Target, a DUF4307 domain-containing protein from an unclassified Brachybacterium (possibly one domain of it): MFVAIVIVVGLFVAREEVRYDVLAYNHLASDRIGVDFVVTMAPGTEATCRIQAMNEGRAQVGFVETTIPAQTERRTAHHVEISTQGEAVSAEVVGCTVG

Starting binder, a nanobody (VHH), numbered sequentially along the chain: QVQLQESGGGLVAAGGSLRLSCAASGNTFRIFGMGWYRQAPGKERELVASIIATGFTLYADSVKGRFTISRDNAKNTVYLAMASLKPEDTAVYYCAAQRRTSGLVNSSDEKSYNYWGQGTQVTVSS

In silico complex, binder last:
Amino acid sequence: MFVAIVIVVGLFVAREEVRYDVLAYNHLASDRIGVDFVVTMAPGTEATCRIQAMNEGRAQVGFVETTIPAQTERRTAHHVEISTQGEAVSAEVVGCTVG
Amino acid sequence: QVQLQESGGGLVAAGGSLRLSCAASGNTFRIFGMGWYRQAPGKERELVASIIATGFTLYADSVKGRFTISRDNAKNTVYLAMASLKPEDTAVYYCAAQRRTSGLVNSSDEKSYNYWGQGTQVTVSS
Repeated sequence: MFVAIVIVVGLFVAREEVRYDVLAYNHLASDRIGVDFVVTMAPGTEATCRIQAMNEGRAQVGFVETTIPAQTERRTAHHVEISTQGEAVSAEVVGCTVG
Repeated sequence: QVQLQESGGGLVAAGGSLRLSCAASGNTFRIFGMGWYRQAPGKERELVASIIATGFTLYADSVKGRFTISRDNAKNTVYLAMASLKPEDTAVYYCAAQRRTSGLVNSSDEKSYNYWGQGTQVTVSS
């Protein structure tokens, strides 16, 4: 009984309202990188996502915060571009939060 | 500029199948999403299906399980396989494509589709 309750509670607590996955990133210029990503969230949810670009030394060289408007589908694809100070070799979604 | 050319429309009996094609030409490497919209007489234009270069797809609920979108990146061509067609699928079908921009581009947002074909008629008889 305890184990089942803990598992169910743990699933609720660990359940994220907004999930995200990077599909691709593209070096567009020495100072710009594009990011394609998927957002998974309940239809009607608006979320703000934070995306960063990093150089070879793993230092942040670019950052963008973008609001994903409410969608009618649970999973949707998005594109955003990040201006960088220096060459970026990668980009990632740091997090997304409701609002 | 990007030009889109549709083909494959026509008249088909209910329960039948059609395959639409849309070839993109011009400056195509900045395209994010491609897809199909449709408009029946007196109705608002609606998304049918979209696909991005990495293969992520979206479908309208009314066509899920019956329609399949696919993309040949080497040919810059998108296909819509339509099966189990119903009279309510009768519409002009438009191919559309989005340009990547520095701002947010969303594959489901009709306003972000910058390039449109002239449309191809699909008529499903009862």

The site lay mainly on the target's strands, around the stretch from Arg75 to Glu81, and included loop residues Gln71 and Glu73. In the starting model, the binder's Phe32 (CDR1) and Phe56 (CDR2) packed against this stretch, while CDR3 paired with it through backbone hydrogen bonds. Binder Arg30, Lys64 and Arg100 formed salt bridges with target Glu81, Glu73 and Asp36, respectively. All structures and effects on binding were computed, not measured. Each variant was built on and compared with the current lead, initially the starting nanobody.

Threonine in place of Leu104, in CDR3, was predicted to be harmful. The leucine had packed against target Ile68 and His78, and the variant could not be docked with confidence. In this version of the loop, the shorter, more polar threonine may have covered that patch poorly.

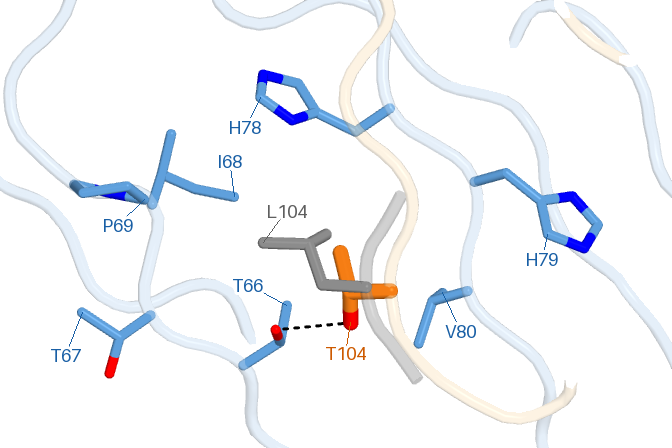
Threonine in place of Leu104 near target Ile68, His78 and Val80, with the old side chain gray, the new one orange and target residues blue. Each close-up shows one of several predicted models, with close polar atoms joined by dashes; a bond that most other predictions lack is treated as absent in the text.

Aspartate in place of Gly103, in CDR3, was predicted to be harmless but brought no gain, and was not kept. The glycine had grazed target His79 and Val80, and the aspartate only brushed His79. Its charge apparently met neither a partner nor an obstacle.

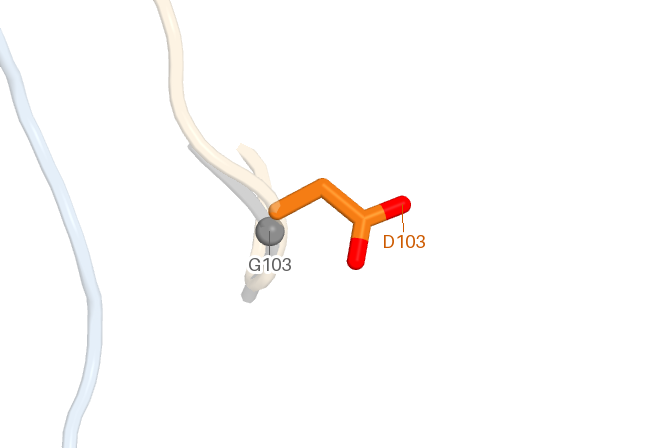
Aspartate in place of Gly103, with no target residue close enough to be drawn.

With tyrosine in place of Ser107, in CDR3, the predicted effect was harmful. The serine had paired backbones with target Ala77 and made a further hydrogen bond to that residue's main chain. No reliable binding mode emerged for the variant, perhaps because a bulky ring could not fit where the chains ran so close.

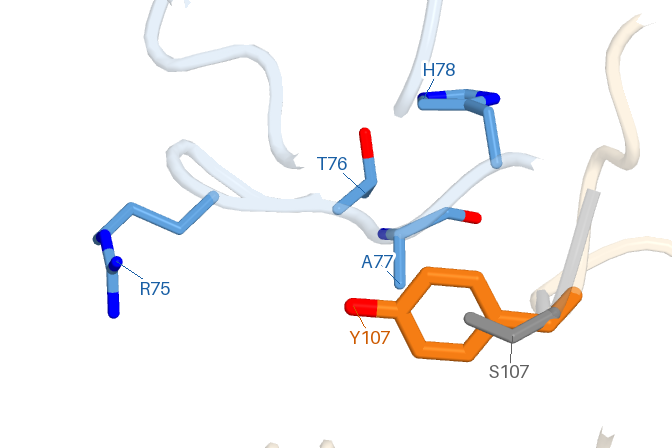
Tyrosine in place of Ser107, laid onto the earlier design's pose, beside target Arg75 to His78.

The next variant carried leucine in place of Phe56, tryptophan in place of Tyr59, valine in place of Thr101 and glycine in place of Ser102, and was predicted to be harmful. Its placement on the target was uncertain. Binder Phe56 had rested on target Val38, Arg75, Thr76 and Ala77, whereas the other replaced residues had made only glancing contact. Loss of the broad aromatic face was a plausible cause, but was not tested alone.

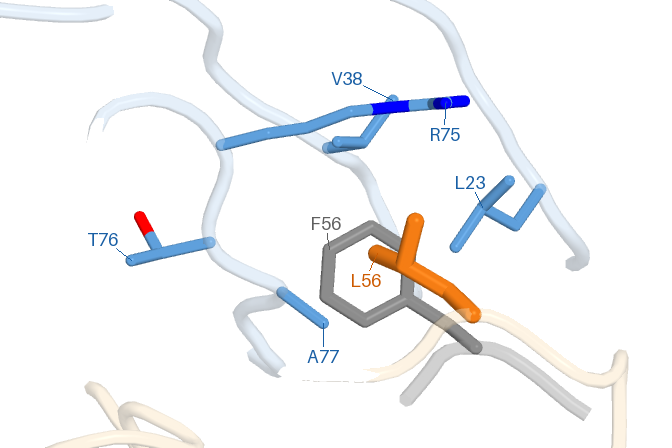
Leucine in place of Phe56, with target Leu23, Val38, Arg75, Thr76 and Ala77.

Histidine in place of Phe32, in CDR1, was predicted to be very harmful. The phenylalanine had packed against target Asp36, Ala77, His78 and His79, and without it the complex could not be modelled confidently. Histidine is also aromatic but is smaller and more polar, which suggested that the position needed a large nonpolar surface.

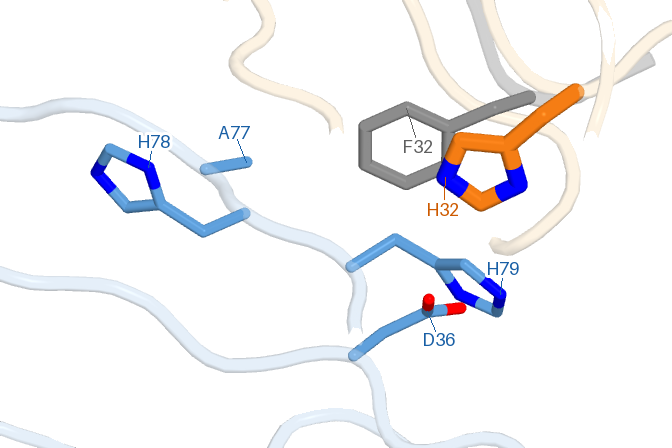
Histidine in place of Phe32, with target Asp36, Ala77, His78 and His79.

Alanine in place of Thr54, in CDR2, was predicted to be helpful, and this variant became the current lead. The threonine had only skimmed target Leu23 and Ala24, whereas the alanine packed against Leu23. A small side chain without a hydroxyl probably settled more easily against the hydrophobic leucine. Elsewhere, binder Ser107 lost a hydrogen bond to the backbone of target Ala77.

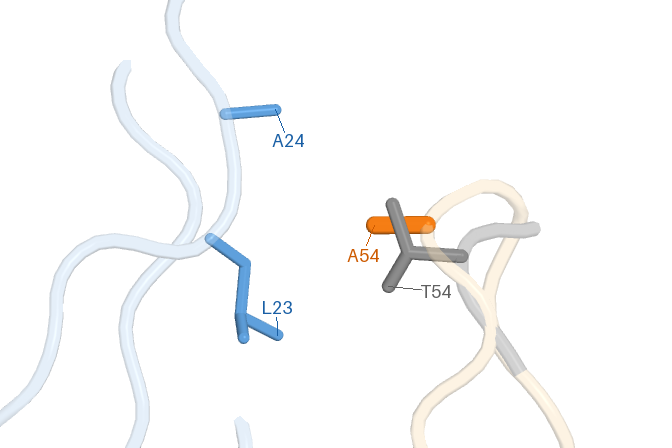
Alanine in place of Thr54, next to target Leu23 and Ala24.

A CDR3 variant combined glutamate in place of Ser102, aspartate in place of Gly103, threonine in place of Leu104 and leucine in place of Asn106. It was predicted to be helpful and became the current lead. Where the serine had made little contact, binder Glu102 packed against target Arg32, formed a salt bridge with it and paired backbones with target Glu81. Binder Asp103 hydrogen-bonded to target Thr66. Position 104 traded packing on target Ile68 and His78 for a backbone hydrogen bond with His79, while position 106 traded a hydrogen bond to target Gln71 and packing on His78 for a backbone bond with Ala77.

Binder Val105 gave up its backbone bond with target His79 and packed on His78, and binder Phe32 and Arg100 lost their contacts with target Asp36. The loop thus appeared to have shifted its register along the target strand. That could explain why Thr104, unfavorable alone, was accommodated here, although no single substitution could be credited with the gain.

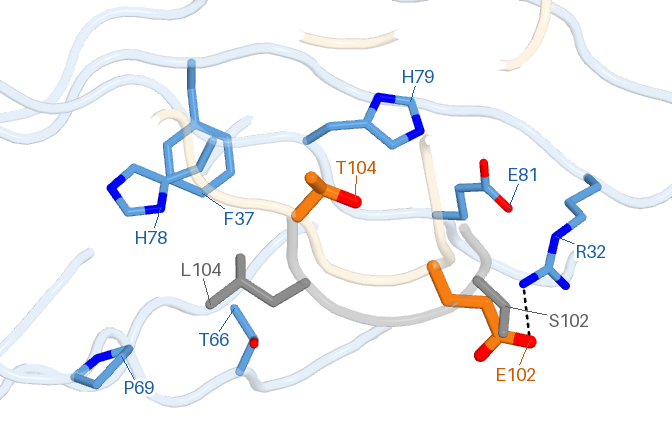
Threonine in place of Leu104 and glutamate in place of Ser102, with target residues including Arg32, Thr66, His79 and Glu81.

Alanine in place of Phe32 proved very harmful in the prediction. The ring had still been packing on target Ala77, His78 and His79, and the alanine kept no consistent contact with the target. As with histidine, the likely problem was too little hydrophobic surface at the center of the site.

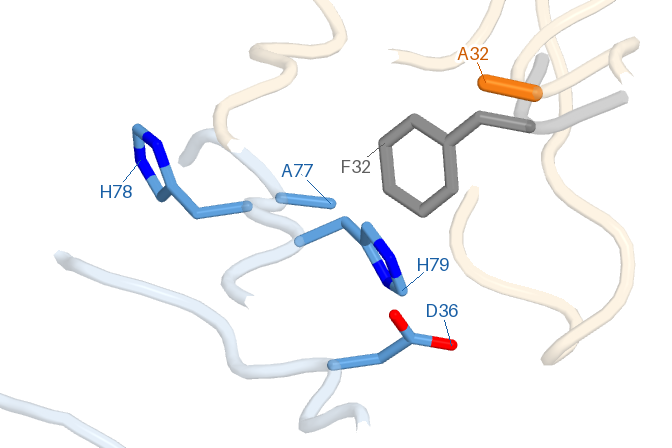
Alanine in place of Phe32, with target Asp36 and Ala77 to His79.

Tyrosine in place of Leu106 was predicted to be harmful. It preserved the backbone bond with target Ala77 and added packing there, and binder Val105 reached target Pro69. However, binder Phe32 lost its packing on target Ala77, as did binder Leu58 on target Glu73. The new ring may have made its contact at the expense of existing ones.

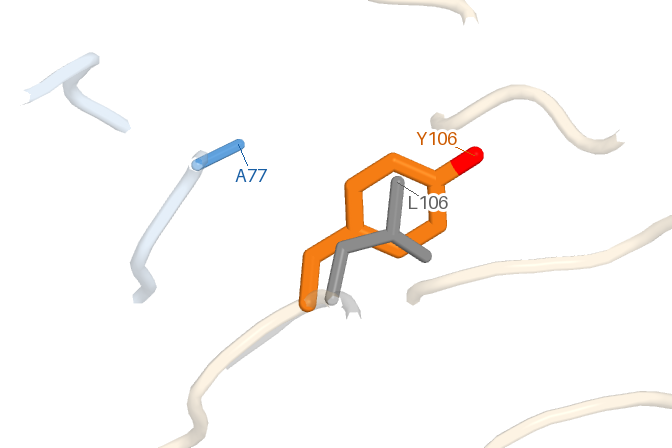
Tyrosine in place of Leu106, beside target Ala77.

Valine in place of Leu58, leucine in place of Arg100, arginine in place of Asp103 and alanine in place of Leu106 were together predicted to be harmful. The shorter Val58, in CDR2, hardly reached target Glu73. Binder Leu100 still packed on target His79 but could not keep the salt bridge that the arginine had by then formed with target Glu81, and binder Arg30 took up that pairing. Binder Arg103 retained the hydrogen bond to target Thr66 and added packing there, while binder Ala106 kept the backbone bond with target Ala77. The reduced contact at positions 58 and 100 may have contributed, but the effects could not be separated.

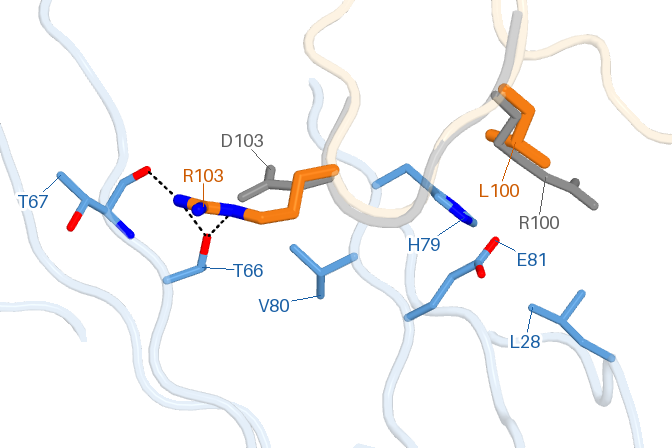
Arginine in place of Asp103 and leucine in place of Arg100, with target residues including Thr66, His79 and Glu81.

A variant with leucine in place of Phe32, valine in place of Phe56, isoleucine in place of Val105 and isoleucine in place of Ser108 was predicted to be very harmful. No dependable complex was obtained. Binder Val105 had packed on target His78, and binder Ser108 had lain at the fringe, near target Thr72 and Glu73. The likelier cause was the removal of both rings that had lain across the target strand around Ala77, which would fit the earlier sensitivity of position 32.

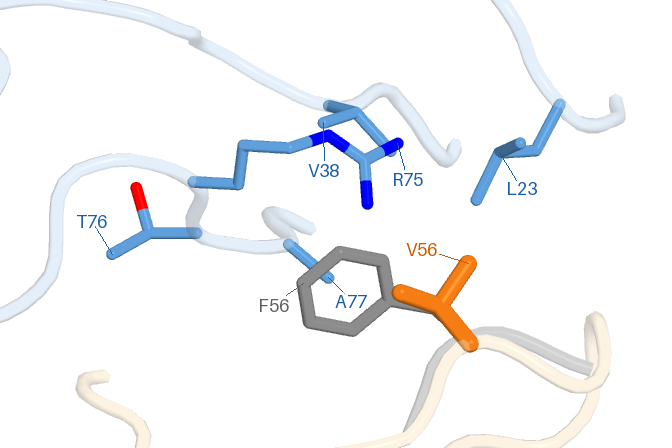
Valine in place of Phe56, laid onto the earlier design's pose, with target Leu23, Val38 and Arg75 to Ala77.

Isoleucine in place of Leu106 was predicted to be harmful, despite the similarity of the side chains. The backbone bond with target Ala77 remained, the isoleucine added packing on target Thr76 and Ala77, and binder Ser108 gained a hydrogen bond to target Thr72. These contacts did not account for the decline.

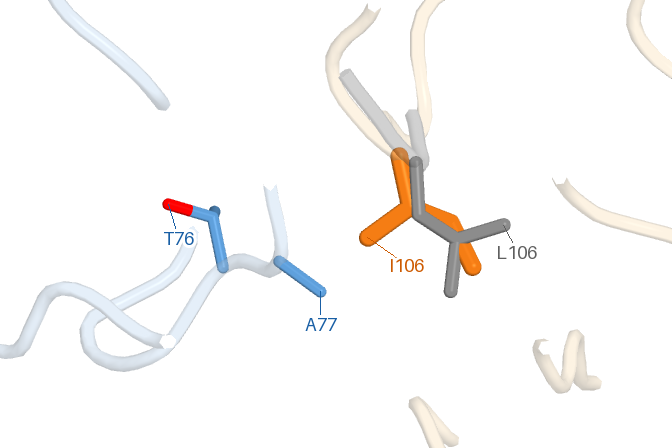
Isoleucine in place of Leu106, beside target Thr76 and Ala77.

For aspartate in place of Arg100, in CDR3, the predicted effect was very harmful. The arginine had packed on target His79 and formed a salt bridge with target Glu81, and the variant found no convincing position on the target. Aspartate probably lacked the reach for that packing and brought a like charge near the glutamate.

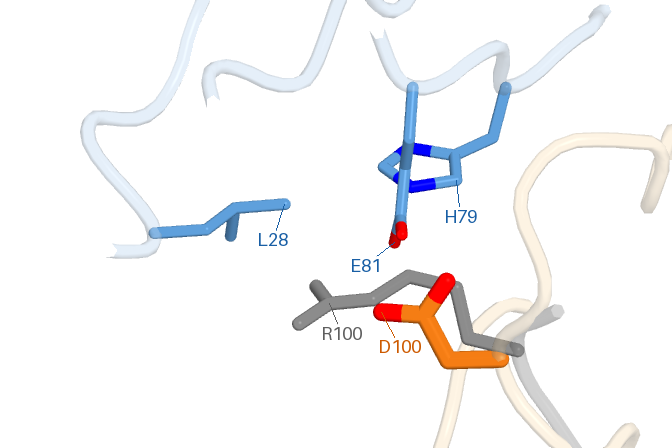
Aspartate in place of Arg100, laid onto the earlier design's pose, with target Leu28, His79 and Glu81.

Valine in place of Thr28, in CDR1, was predicted to be helpful, and the variant became the current lead. Neither residue made lasting contact with the target, so the contacts did not explain the gain. Exchanging a hydroxyl for a methyl group may have influenced the loop indirectly.

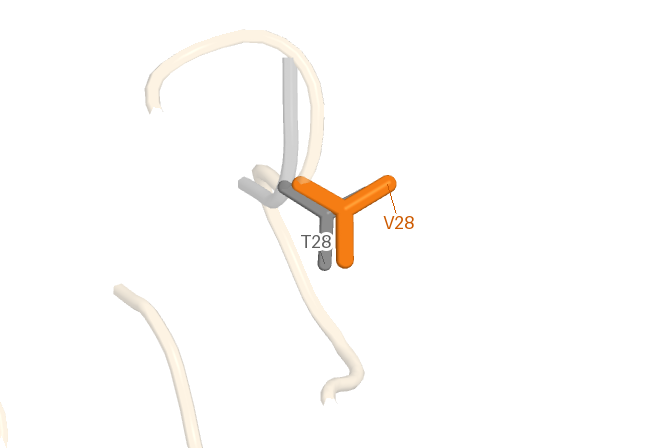
Valine in place of Thr28, with no target residue near enough to be drawn.

Arginine in place of Leu106 was predicted to be very harmful. The backbone bond with target Ala77 gave way to packing on target Ile68, Pro69 and His78, with hydrogen bonds to His78 and the backbone of Thr67. Binder Thr104 gained contacts with target Thr66 and Val80, and binder Phe32 regained target Asp36. However, the backbone bonds from binder Glu102 to target Glu81 and from binder Thr104 to target His79 disappeared, as did the bond from binder Asp103 to target Thr66. The long side chain seemed to have drawn CDR3 out of its strand pairing, a loss the new contacts did not offset.

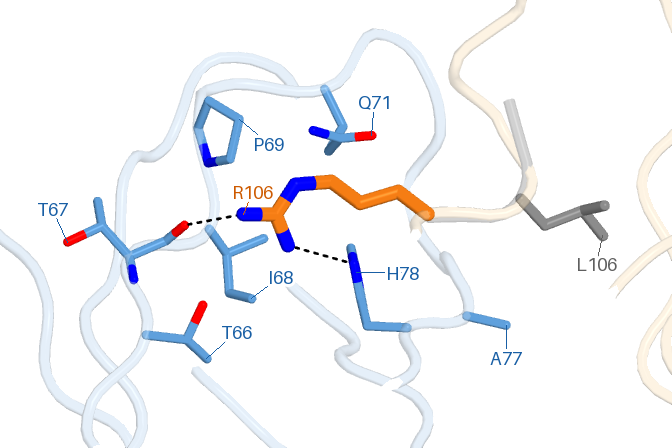
Arginine in place of Leu106, with target residues including Thr67, Ile68, Pro69 and His78.

Histidine in place of Glu102 was predicted to be harmless, though no improvement, and the current lead was retained. The salt bridge with target Arg32 and the packing on target Glu81 were lost, but the backbone bond with Glu81 survived. This suggested that the salt bridge was dispensable while the main chain stayed paired.

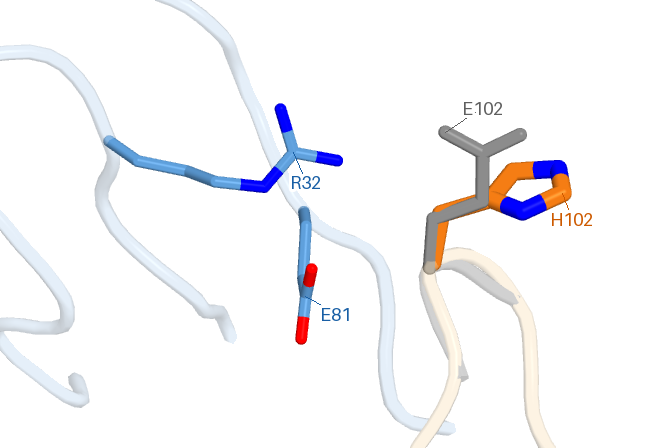
Histidine in place of Glu102, with target Arg32 and Glu81.

Serine in place of Arg30, tyrosine in place of Phe56, serine in place of Glu102 and threonine in place of Val105 were jointly predicted to be harmful. Binder position 30 had no persistent target contact before or after. Binder Tyr56 kept packing on target Val38, Arg75 and Ala77 and hydrogen-bonded to the Arg75 backbone, but lost Thr76. Binder Ser102 retained only the backbone bond with target Glu81, and binder Thr105 added a hydrogen bond to its packing on target His78. Burying hydroxyls at positions 56 and 105 may have cost more than their bonds returned, but neither was tested alone.

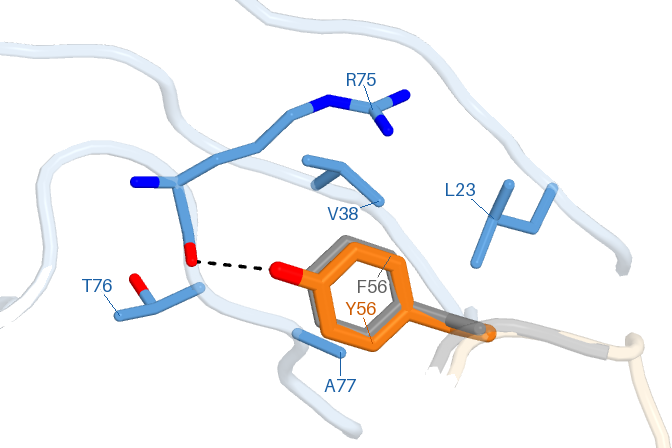
Tyrosine in place of Phe56, with target Leu23, Val38, Arg75, Thr76 and Ala77.

The best design overall carried Val28, Ala54, Glu102, Asp103, Thr104 and Leu106. It was predicted to bind far better than the starting nanobody, and its interface was modelled with confidence.

Final sequence: QVQLQESGGGLVAAGGSLRLSCAASGNVFRIFGMGWYRQAPGKERELVASIIAAGFTLYADSVKGRFTISRDNAKNTVYLAMASLKPEDTAVYYCAAQRRTEDTVLSSDEKSYNYWGQGTQVTVSS

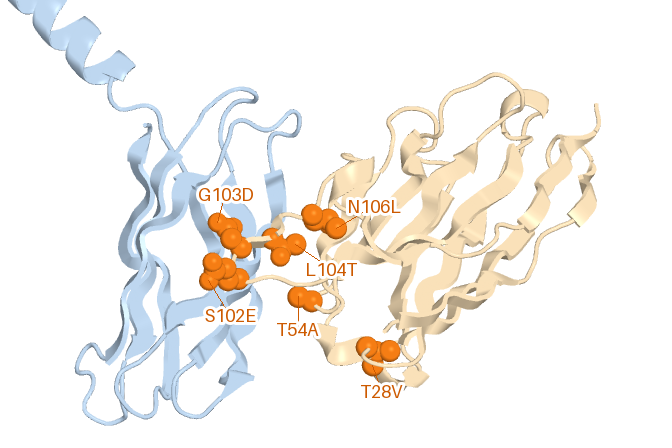
The whole final complex, with the target pale blue, the binder pale orange and side chains that differ from the start shown as orange spheres.

The predictions favored a binder that paired its CDR3 backbone with the target strand, joining binder positions 102, 104 and 106 to target Glu81, His79 and Ala77, and laid hydrophobic side chains over it. The clearest side-chain preference was for phenylalanine at binder position 32, against target Ala77 to His79. Phenylalanine at 56, over target Val38 and Arg75 to Ala77, also appeared preferred, though it was only ever replaced alongside other residues. A small nonpolar residue suited position 54, by target Leu23, and arginine suited position 100, by target His79 and Glu81. Leucine outperformed tyrosine, isoleucine and arginine at 106, and valine was favored at 28 despite making no steady contact, while position 102 tolerated the loss of its charge. Binder Phe29, Leu58, Asp103 and Val105 completed the modelled interface at target Leu28, Glu73, Thr66 and His78, respectively.

The predictions argued against smaller or more polar residues at binder position 32, a negative charge at 100, a bulky ring at 107 in the starting loop, and extra side-chain contacts gained at the cost of backbone pairing.